# Side chains at the interface between a nanobody and a DUF2388 protein

The starting design is a nanobody (VHH) of 124 residues that sits against a helix and the adjoining loop of its target, a DUF2388 domain-containing protein from Pseudomonas. All structures and binding outcomes here are computed, not measured.

Target sequence: MITVDGMSDISGLKKRVYSVEEIEASRYYLASDGMLQAAYFTSALQRFRQESPDSELNDLAVAALISSQ

Starting binder sequence: QVQLQESGGGLVQPGGSLRLSCAASGFTFSNYWMSWVRQAPEKGLEWVSTIEENGNLTYYKDSVKGRFTVSRDNAKNTLYLQMNSLKPEDAAQYYCARINLRNLSYYRGGVDLRGQGTQVTVSS

Co-folded model of the target and the binder:
């Protein structure tokens, strides 16, 4: 399990915040060291920024967080 | 000392096959995702394939899917790339790379170690 500063899920049940497609795209973004950015990752990243405006995670760290679900 | 060393490159005809190896030493190989990247003359670095630490998940650039197979043998600390149906556009210096995903607070993930490469040449 990857733990990332600045984000907490108090419910403990929000393991699927993102769709299967968004998770897969995030894994490809991470696996390609950011060289492959599919539309589903762009969508997932935008949602993360909206839901976690105080996060200091860069895009690669966000991809790692999303892909761990 | 921490080291990655690629081998297995060479000259092949279009449609031919090569198997690249990458020997890892000085670190716990099974803790890391590993990647193959390549660079042709006067081109930027291009991602080819990645494999997770246990080998269960693999990722490929679209242009190599179905032709290339990444694998690893954690007992031998070795990463492999089987390249089949080689095309002239596959000719490049191929590097293996270690991906570090463990310190993701707000610091770096991604490639933190790369070998010196092995040359793949495809000519008719």
């Amino acid at each position: 399990m990857i733990t990332v500063d600045g984000m907490s899920d108090i419910s403990g049940l929000k393991k699927r915040v993102y769709s299967v497609e968004e998770i897969e795209a995030s894994r490809y973004y991470l696996a390609s060291d950011g060289m492959l950015q599919a539309a589903y990752f762009t969508s997932a990243l935008q949602r993360f920024r909206q839901e976690s405006p105080d996060s200091e995670l860069n895009d690669l760290a966000v991809a790692a967080l999303i892909s761990s679900q | 000392q921490v080291q990655l060393q690629e081998s297995g490159g060479g000259l092949v005809q279009p449609g031919g096959s090569l198997r690249l190896s990458c020997a890892a030493s000085g670190f716990t190989f099974s803790n890391y995702w590993m990647s193959w990247v390549r660079q042709a003359p006067e081109k930027g670095l291009e991602w080819v394939s990645t494999i997770e630490e246990n080998g269960n998940l693999t990722y490929y650039k679209d242009s190599v899917k179905g032709r290339f197979t990444v694998s690893r043998d954690n007992a031998k600390n070795t990463l492999y790339l089987q390249m089949n149906s080689l095309k002239p556009e596959d000719a490049a210096q191929y590097y293996c790379a270690r991906i570090n995903l463990r310190n993701l607070s707000y610091y770096r993930g991604g490639v933190d170690l790369r070998g010196q490469g092995t040359q793949v040449t495809v000519s008719s």

Residues are numbered sequentially along each chain, without an antibody numbering scheme. Of the binder's recognition loops, CDR1 rests Trp33 on target Leu30 and Ala31, while CDR2 lays Tyr59 across target Arg27, Tyr28 and Ala31. Binder Trp47, in the framework, covers target Tyr28, Ala31, Ser32 and Met35. Both Trp47 and CDR2's Thr50 hydrogen-bond to the backbone of target Ala31.

Each candidate makes one substitution in the working design, meaning the best binder so far. A substitution is carried forward only where stated.

## CDR2 and the far end of CDR3

Problem 1. Binder Tyr59 lies against Arg27, Tyr28 and Ala31 of the target helix. What happens with methionine in place of Tyr59?

Solution. Predicted affinity decreases sharply, and the binder can no longer be placed reliably on the target. Methionine is hydrophobic, but its thin, flexible chain probably cannot replace a broad ring spread across the helix.

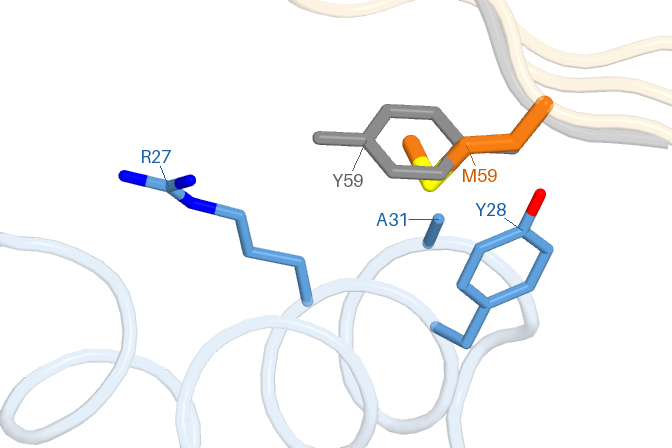
Methionine (orange) in place of binder Tyr59 (gray), laid onto the earlier pose beside target Arg27, Tyr28 and Ala31 (blue). Here and below, any dashes link polar atoms that lie close in one sampled model; the discussion ignores those that don't recur across predictions.

Problem 2. Gly110, in CDR3, only grazes target Asp33 and Leu60. How does a candidate with tyrosine in place of Gly110 fare?

Solution. The modelled interface deteriorates, and no dependable arrangement of the complex emerges. Glycine has no side chain, so adding a large ring may crowd this spot or change the path of the loop.

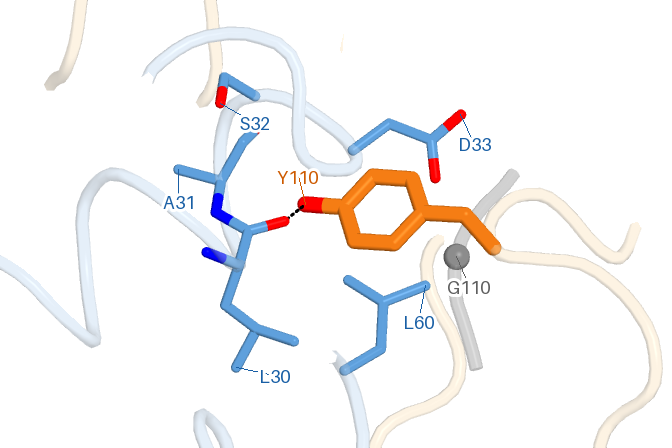
Tyrosine in place of binder Gly110, with target Leu30, Ala31, Ser32, Asp33 and Leu60.

Problem 3. Its CDR3 neighbor Gly109 also brushes target Asp33 and Leu60. What follows from lysine in place of Gly109?

Solution. Predicted affinity increases, and Lys109 joins the working design. The lysine makes only faint contact with target Asp33, so contacts alone do not explain the gain. Attraction between its positive charge and the acidic aspartate is one possibility.

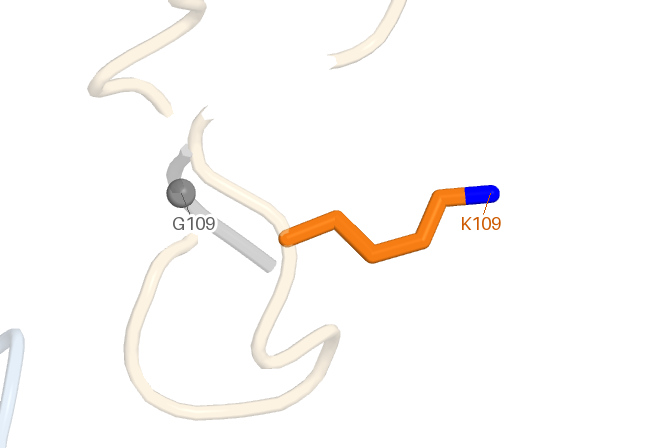
Lysine in place of binder Gly109, with the old binder laid onto the new pose and no target residue near enough to draw.

Problem 4. With Lys109 in the binder, Tyr59 still rests on target Arg27, Tyr28 and Ala31. What does methionine in place of Tyr59 do in this setting?

Solution. It is again predicted to be severely damaging, leaving the binder's position uncertain. The CDR3 lysine apparently cannot make up for the missing ring in CDR2.

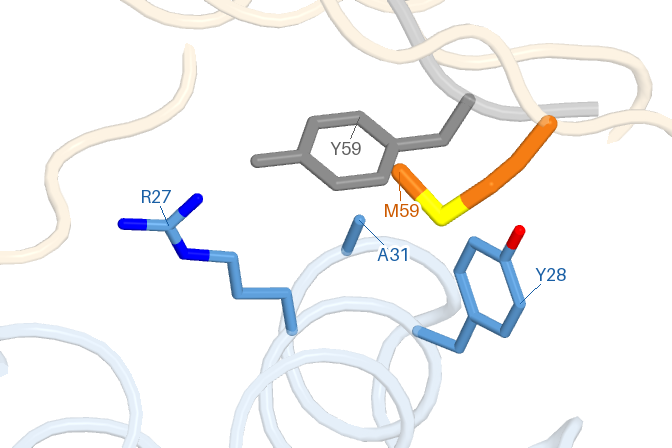
Methionine in place of binder Tyr59, with target Arg27, Tyr28 and Ala31.

Problem 5. Thr50, in CDR2, touches target Ala31 and hydrogen-bonds to its backbone. What is the effect of isoleucine in place of Thr50?

Solution. The modelled interface deteriorates greatly, with no trustworthy placement of the binder. Isoleucine branches like threonine but is larger and has no hydroxyl. It probably both crowds the site and deprives the target backbone of a polar partner.

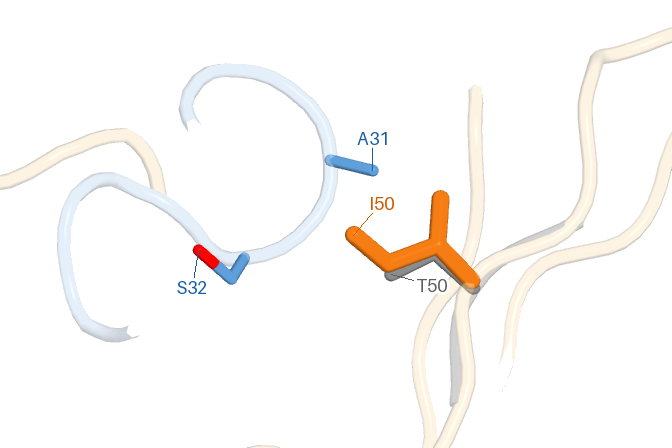
Isoleucine in place of binder Thr50, laid onto the earlier pose beside target Ala31 and Ser32.

Problem 6. The ring of binder Tyr59 spans target Arg27, Tyr28 and Ala31. How does leucine in place of Tyr59 compare?

Solution. There is a large decrease in predicted affinity, and the arrangement of the complex is unresolved. Branched leucine, like unbranched methionine, is a poor stand-in, which suggests that hydrophobicity alone is insufficient here.

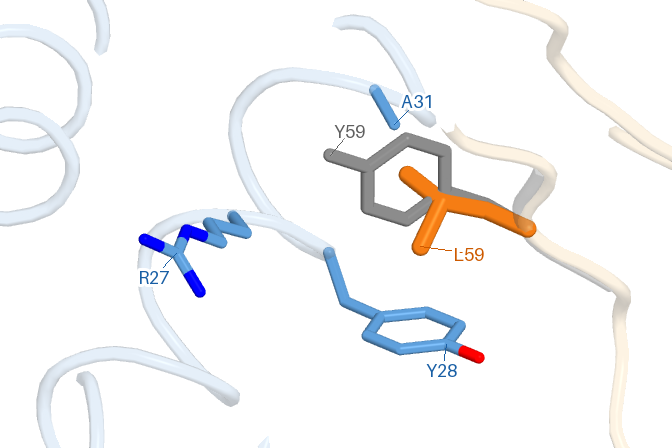
Leucine in place of binder Tyr59, laid onto the earlier pose beside target Arg27, Tyr28 and Ala31.

## CDR3 along the target's helices and loops

Problem 7. Ser105, midway through CDR3, skims target Glu56, Leu57, Asn58 and Ala61. What comes of asparagine in place of Ser105?

Solution. The substitution is predicted to be tolerated, without clear benefit, so serine stays. Asparagine lightly touches target Asn58 and Ala61. Exchanging small polar side chains likely matters little where neither engages the target firmly.

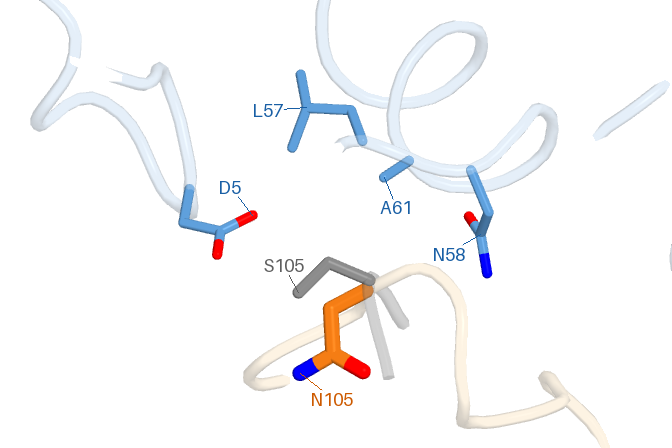
Asparagine in place of binder Ser105, with target Asp5, Leu57, Asn58 and Ala61.

Problem 8. Ile99, near the start of CDR3, just reaches target Ala31. What happens with phenylalanine in place of Ile99?

Solution. The modelled interface improves greatly, and Phe99 is carried forward alongside Lys109. Its ring presses against target Leu30 and Asp33, where the helix gives way to a loop. The longer, flatter side chain seems to fill space that isoleucine leaves open.

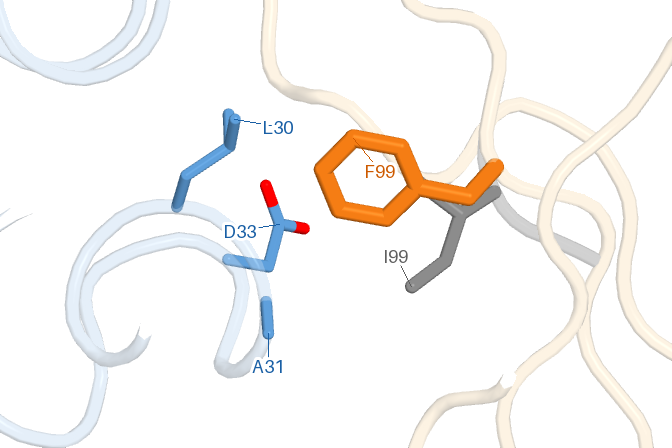
Phenylalanine in place of binder Ile99, with target Leu30, Ala31 and Asp33.

Problem 9. Tyr107, in CDR3, has no lasting contact with the target. What is the effect of glycine in place of Tyr107?

Solution. This is predicted to be advantageous, and Gly107 enters the working design. Its backbone hydrogen-bonds to target Asn58, replacing a bond from the backbone of binder Leu104, and binder Lys109 now leans on target Leu60. Glycine permits backbone angles that other residues resist, which may let the loop settle into a better fit.

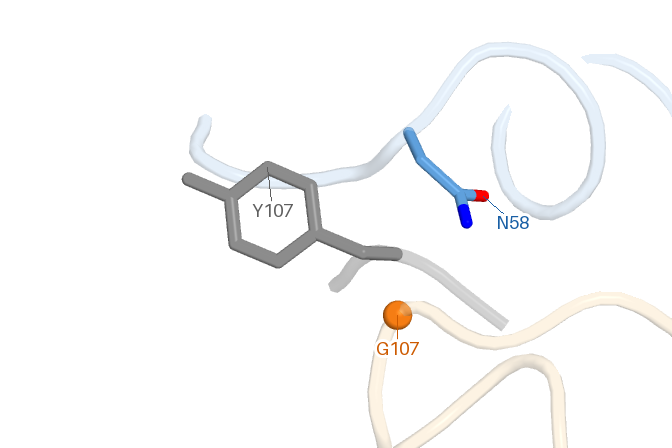
Glycine in place of binder Tyr107 near target Asn58, with the old binder laid onto the new pose.

Problem 10. Binder Phe99 sits against target Leu30 and Asp33. How does a candidate with serine in place of Phe99 fare?

Solution. Predicted affinity decreases steeply, and the binder has no well-defined position. Small, polar serine presumably leaves the space occupied by the ring empty.

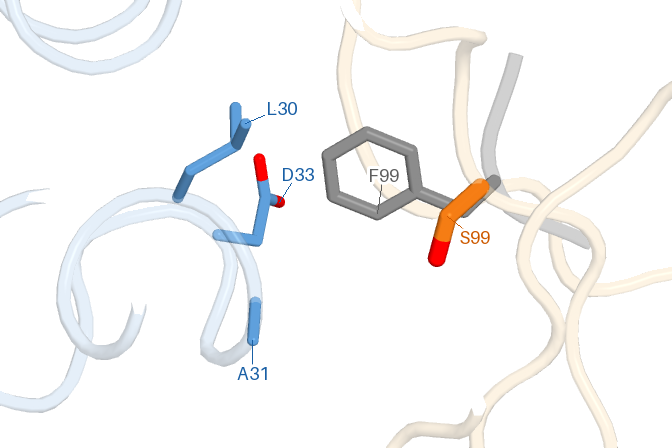
Serine in place of binder Phe99, with target Leu30, Ala31 and Asp33.

## Around target Asp33 and Asn58

Problem 11. In the working design, the backbone of binder Gly110 now hydrogen-bonds to target Asp33. What follows from arginine in place of Gly110?

Solution. Arginine is predicted to be very damaging, and no reliable complex results. Although its charge complements aspartate, the existing bond depends on a close approach by the backbone. Together with the tyrosine candidate, this suggests that the position lacks room for bulk or needs glycine's flexibility.

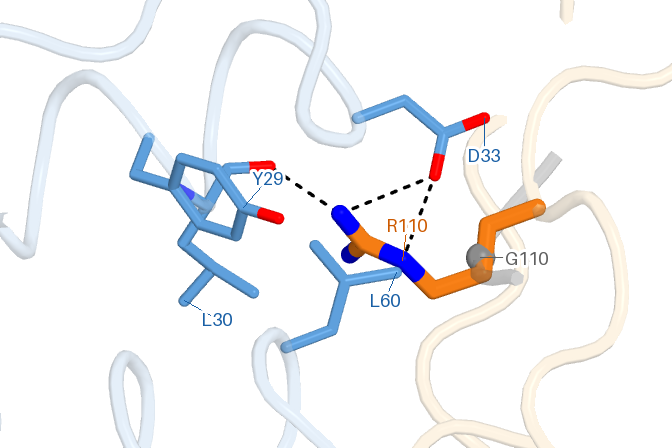
Arginine in place of binder Gly110, with target Tyr29, Leu30, Asp33 and Leu60.

Problem 12. Val111, in CDR3, nestles against target Asp33 and hydrogen-bonds to it through the binder backbone. What does isoleucine in place of Val111 do?

Solution. Predicted affinity is essentially unchanged, and valine stays. Isoleucine keeps both interactions with target Asp33, although framework Leu45 loses contact with target Met35. The similar branched, nonpolar side chains probably support the same local backbone shape.

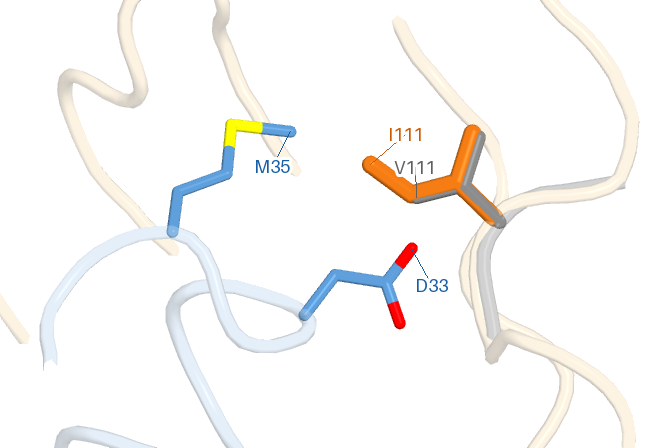
Isoleucine in place of binder Val111, with target Asp33 and Met35.

Problem 13. The ring of binder Phe99 meets target Leu30 and Asp33. How does leucine in place of Phe99 compare?

Solution. The modelled interface deteriorates. Leucine contacts target Ala31 instead, while binder Trp47 loses its packing there. Binder Gly107 also gives up its bond to target Asn58, and binder Lys109 leaves target Leu60. Like the original isoleucine, leucine seems to lack the ring's reach and flat face, with consequences along CDR3.

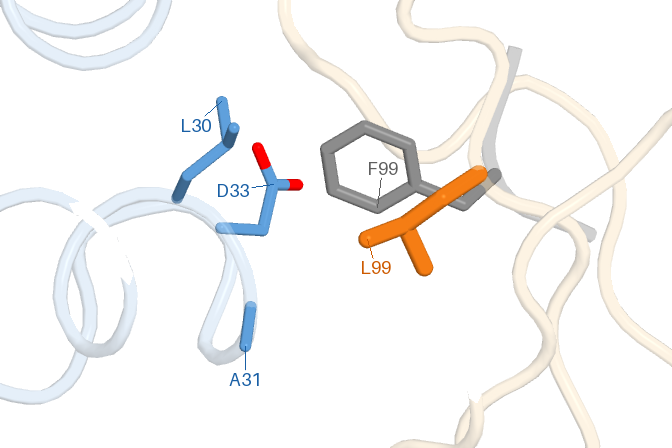
Leucine in place of binder Phe99, with target Leu30, Ala31 and Asp33.

Problem 14. Binder Gly107 makes a backbone hydrogen bond to target Asn58. What happens with alanine in place of Gly107?

Solution. Predicted affinity decreases. Alanine makes no persistent target contact, and target Asn58 bonds instead to the backbones of binder Leu104 and Ser105. Binder Lys109 loses its contact with target Leu60 and a hydrogen bond to the backbone of target Asp33. Since both alanine and tyrosine trail glycine, even a methyl group may obstruct the preferred loop shape.

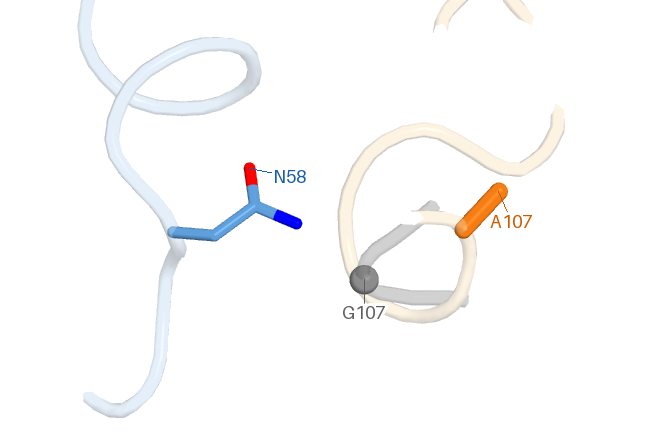
Alanine in place of binder Gly107, with target Asn58.

Problem 15. Binder Ser105 now has no consistent contact with the target. What comes of tyrosine in place of Ser105?

Solution. The modelled interface holds about level, and serine is retained. Tyrosine finds no stable partner on the target either. As asparagine is also tolerated, this side chain probably faces mostly into solvent.

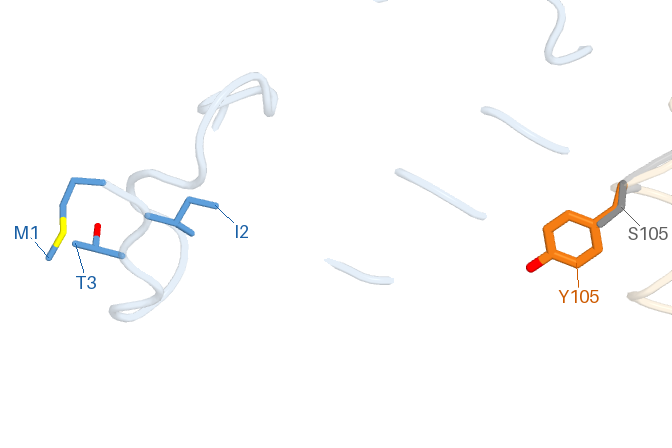
Tyrosine in place of binder Ser105, with target Met1, Ile2 and Thr3.

Problem 16. Binder Val111 engages target Asp33 through packing and a backbone hydrogen bond. What is the effect of lysine in place of Val111?

Solution. The substitution is predicted to be highly damaging. Lysine still touches target Asp33 and forms a salt bridge with it, but the backbone bond disappears. Binder Lys109 loses its bond to target Asp33 and its contact with target Leu60, and the bond to target Asn58 shifts from binder Gly107 to Leu104. The new charge pair apparently cannot repay the disturbance to the loop.

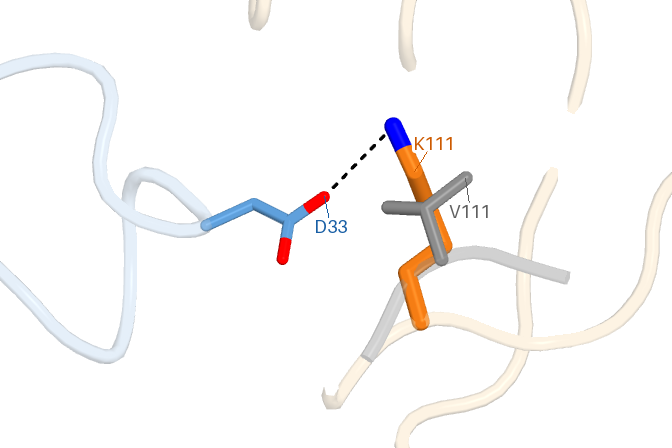
Lysine in place of binder Val111, with target Asp33.

## The helix face around target Ala31

Problem 17. Binder Phe99 covers target Leu30 and Asp33. What does lysine in place of Phe99 do?

Solution. The modelled interface deteriorates severely. Lysine hydrogen-bonds to the backbone of target Leu30 and touches target Ala31. Binder Gly107 and Lys109 lose their respective bonds to target Asn58 and Asp33, and binder Leu45 parts from target Met35. Besides removing the ring, the change likely carries the cost of partly burying a charge without a salt bridge.

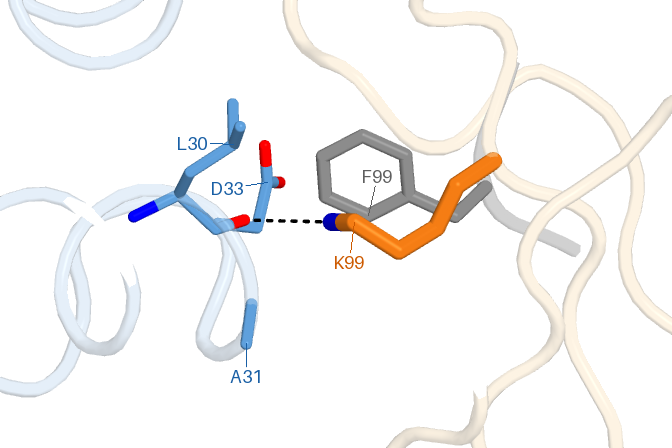
Lysine in place of binder Phe99, with target Leu30, Ala31 and Asp33.

Problem 18. In CDR2, Tyr59 lies along target Arg27, Tyr28 and Ala31. How does a candidate with arginine in place of Tyr59 fare?

Solution. Predicted affinity decreases greatly, and where the binder sits becomes unclear. Repulsion from target Arg27 may contribute, but uncharged methionine and leucine also do badly, so loss of the tyrosine ring is the likelier common cause.

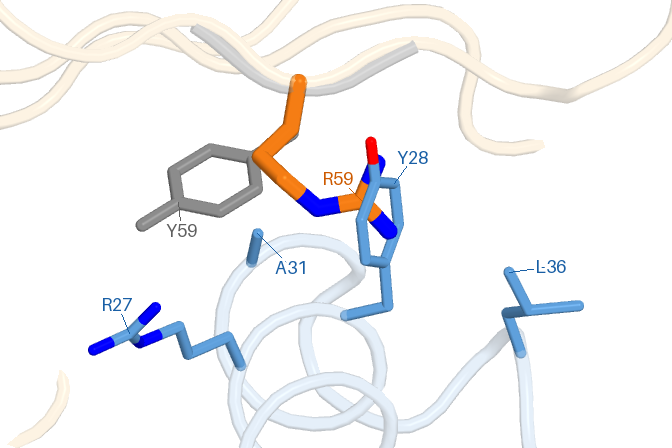
Arginine in place of binder Tyr59, laid onto the earlier pose beside target Arg27, Tyr28, Ala31 and Leu36.

Problem 19. Binder Phe99 rests on target Leu30 and Asp33. What follows from glutamine in place of Phe99?

Solution. Glutamine is predicted to be damaging, so phenylalanine stays. The new residue hydrogen-bonds to the backbone of target Ala31. Binder Trp33 and Leu101 gain contact with target Ile2, and binder Glu53 bonds to the backbone of target Met1. These additions seem not to offset losing the ring's packing, the bond from binder Gly107 to target Asn58, and the contact of binder Lys109 with target Leu60.

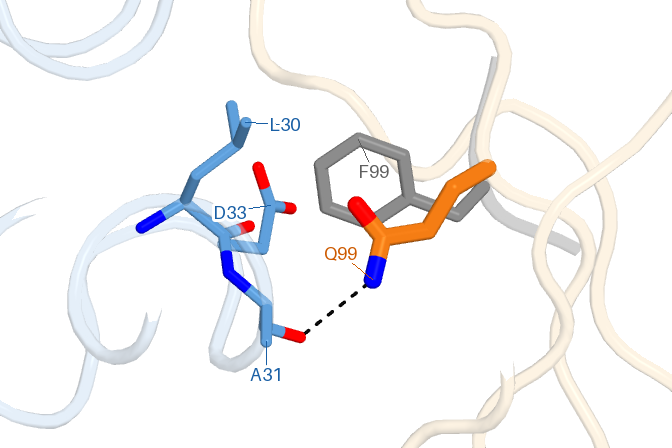
Glutamine in place of binder Phe99, with target Leu30, Ala31 and Asp33.

## The whole interface

The best design overall is the candidate from Problem 9, with phenylalanine in place of Ile99, glycine in place of Tyr107 and lysine in place of Gly109. Its predicted affinity is far higher than that of the starting design, and its interface is modelled with confidence.

Final binder sequence: QVQLQESGGGLVQPGGSLRLSCAASGFTFSNYWMSWVRQAPEKGLEWVSTIEENGNLTYYKDSVKGRFTVSRDNAKNTLYLQMNSLKPEDAAQYYCARFNLRNLSYGRKGVDLRGQGTQVTVSS

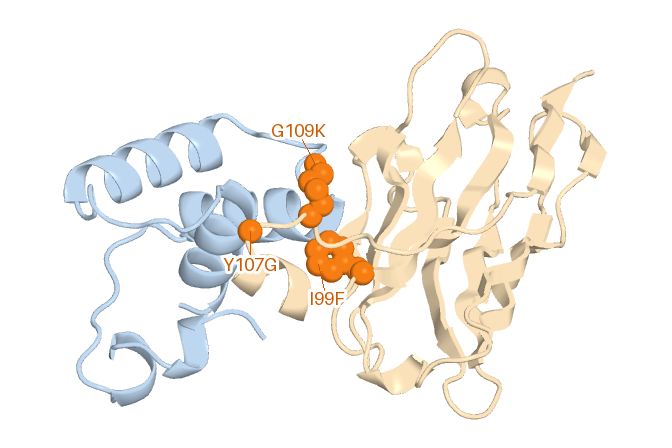
The whole final complex, with the target in pale blue, the binder in pale orange and the side chains that differ from the start as orange spheres.

The predictions favor aromatic cover for the target helix around Ala31. Binder Tyr59 lies over target Arg27, Tyr28 and Ala31, and binder Phe99 reaches target Leu30 and Asp33, each outperforming every nonaromatic alternative tried. Binder Thr50 appears to suit its site through its small size and hydroxyl group. Binder Trp33, Leu45, Trp47, Leu101 and Leu104 add packing, though no candidate tests them.

Around target Asp33 and Asn58, the predictions favor a CDR3 that can offer its backbone for hydrogen bonds. In the binder, that means glycine at 107 and 110, valine or isoleucine at 111, and a lysine at 109 that bonds to the backbone of target Asp33 while lying against target Leu60. Binder position 105 accepts serine, asparagine or tyrosine alike.

The changes to avoid, by these predictions, are removing the binder's ring at 59 or 99, trading the hydroxyl at 50 for nonpolar bulk, and adding side chains at 107 or 110. Positive charge at binder 99, 110 or 111 is also disfavored despite the nearby target Asp33, where shape and backbone fit appear to matter more than pairing opposite charges.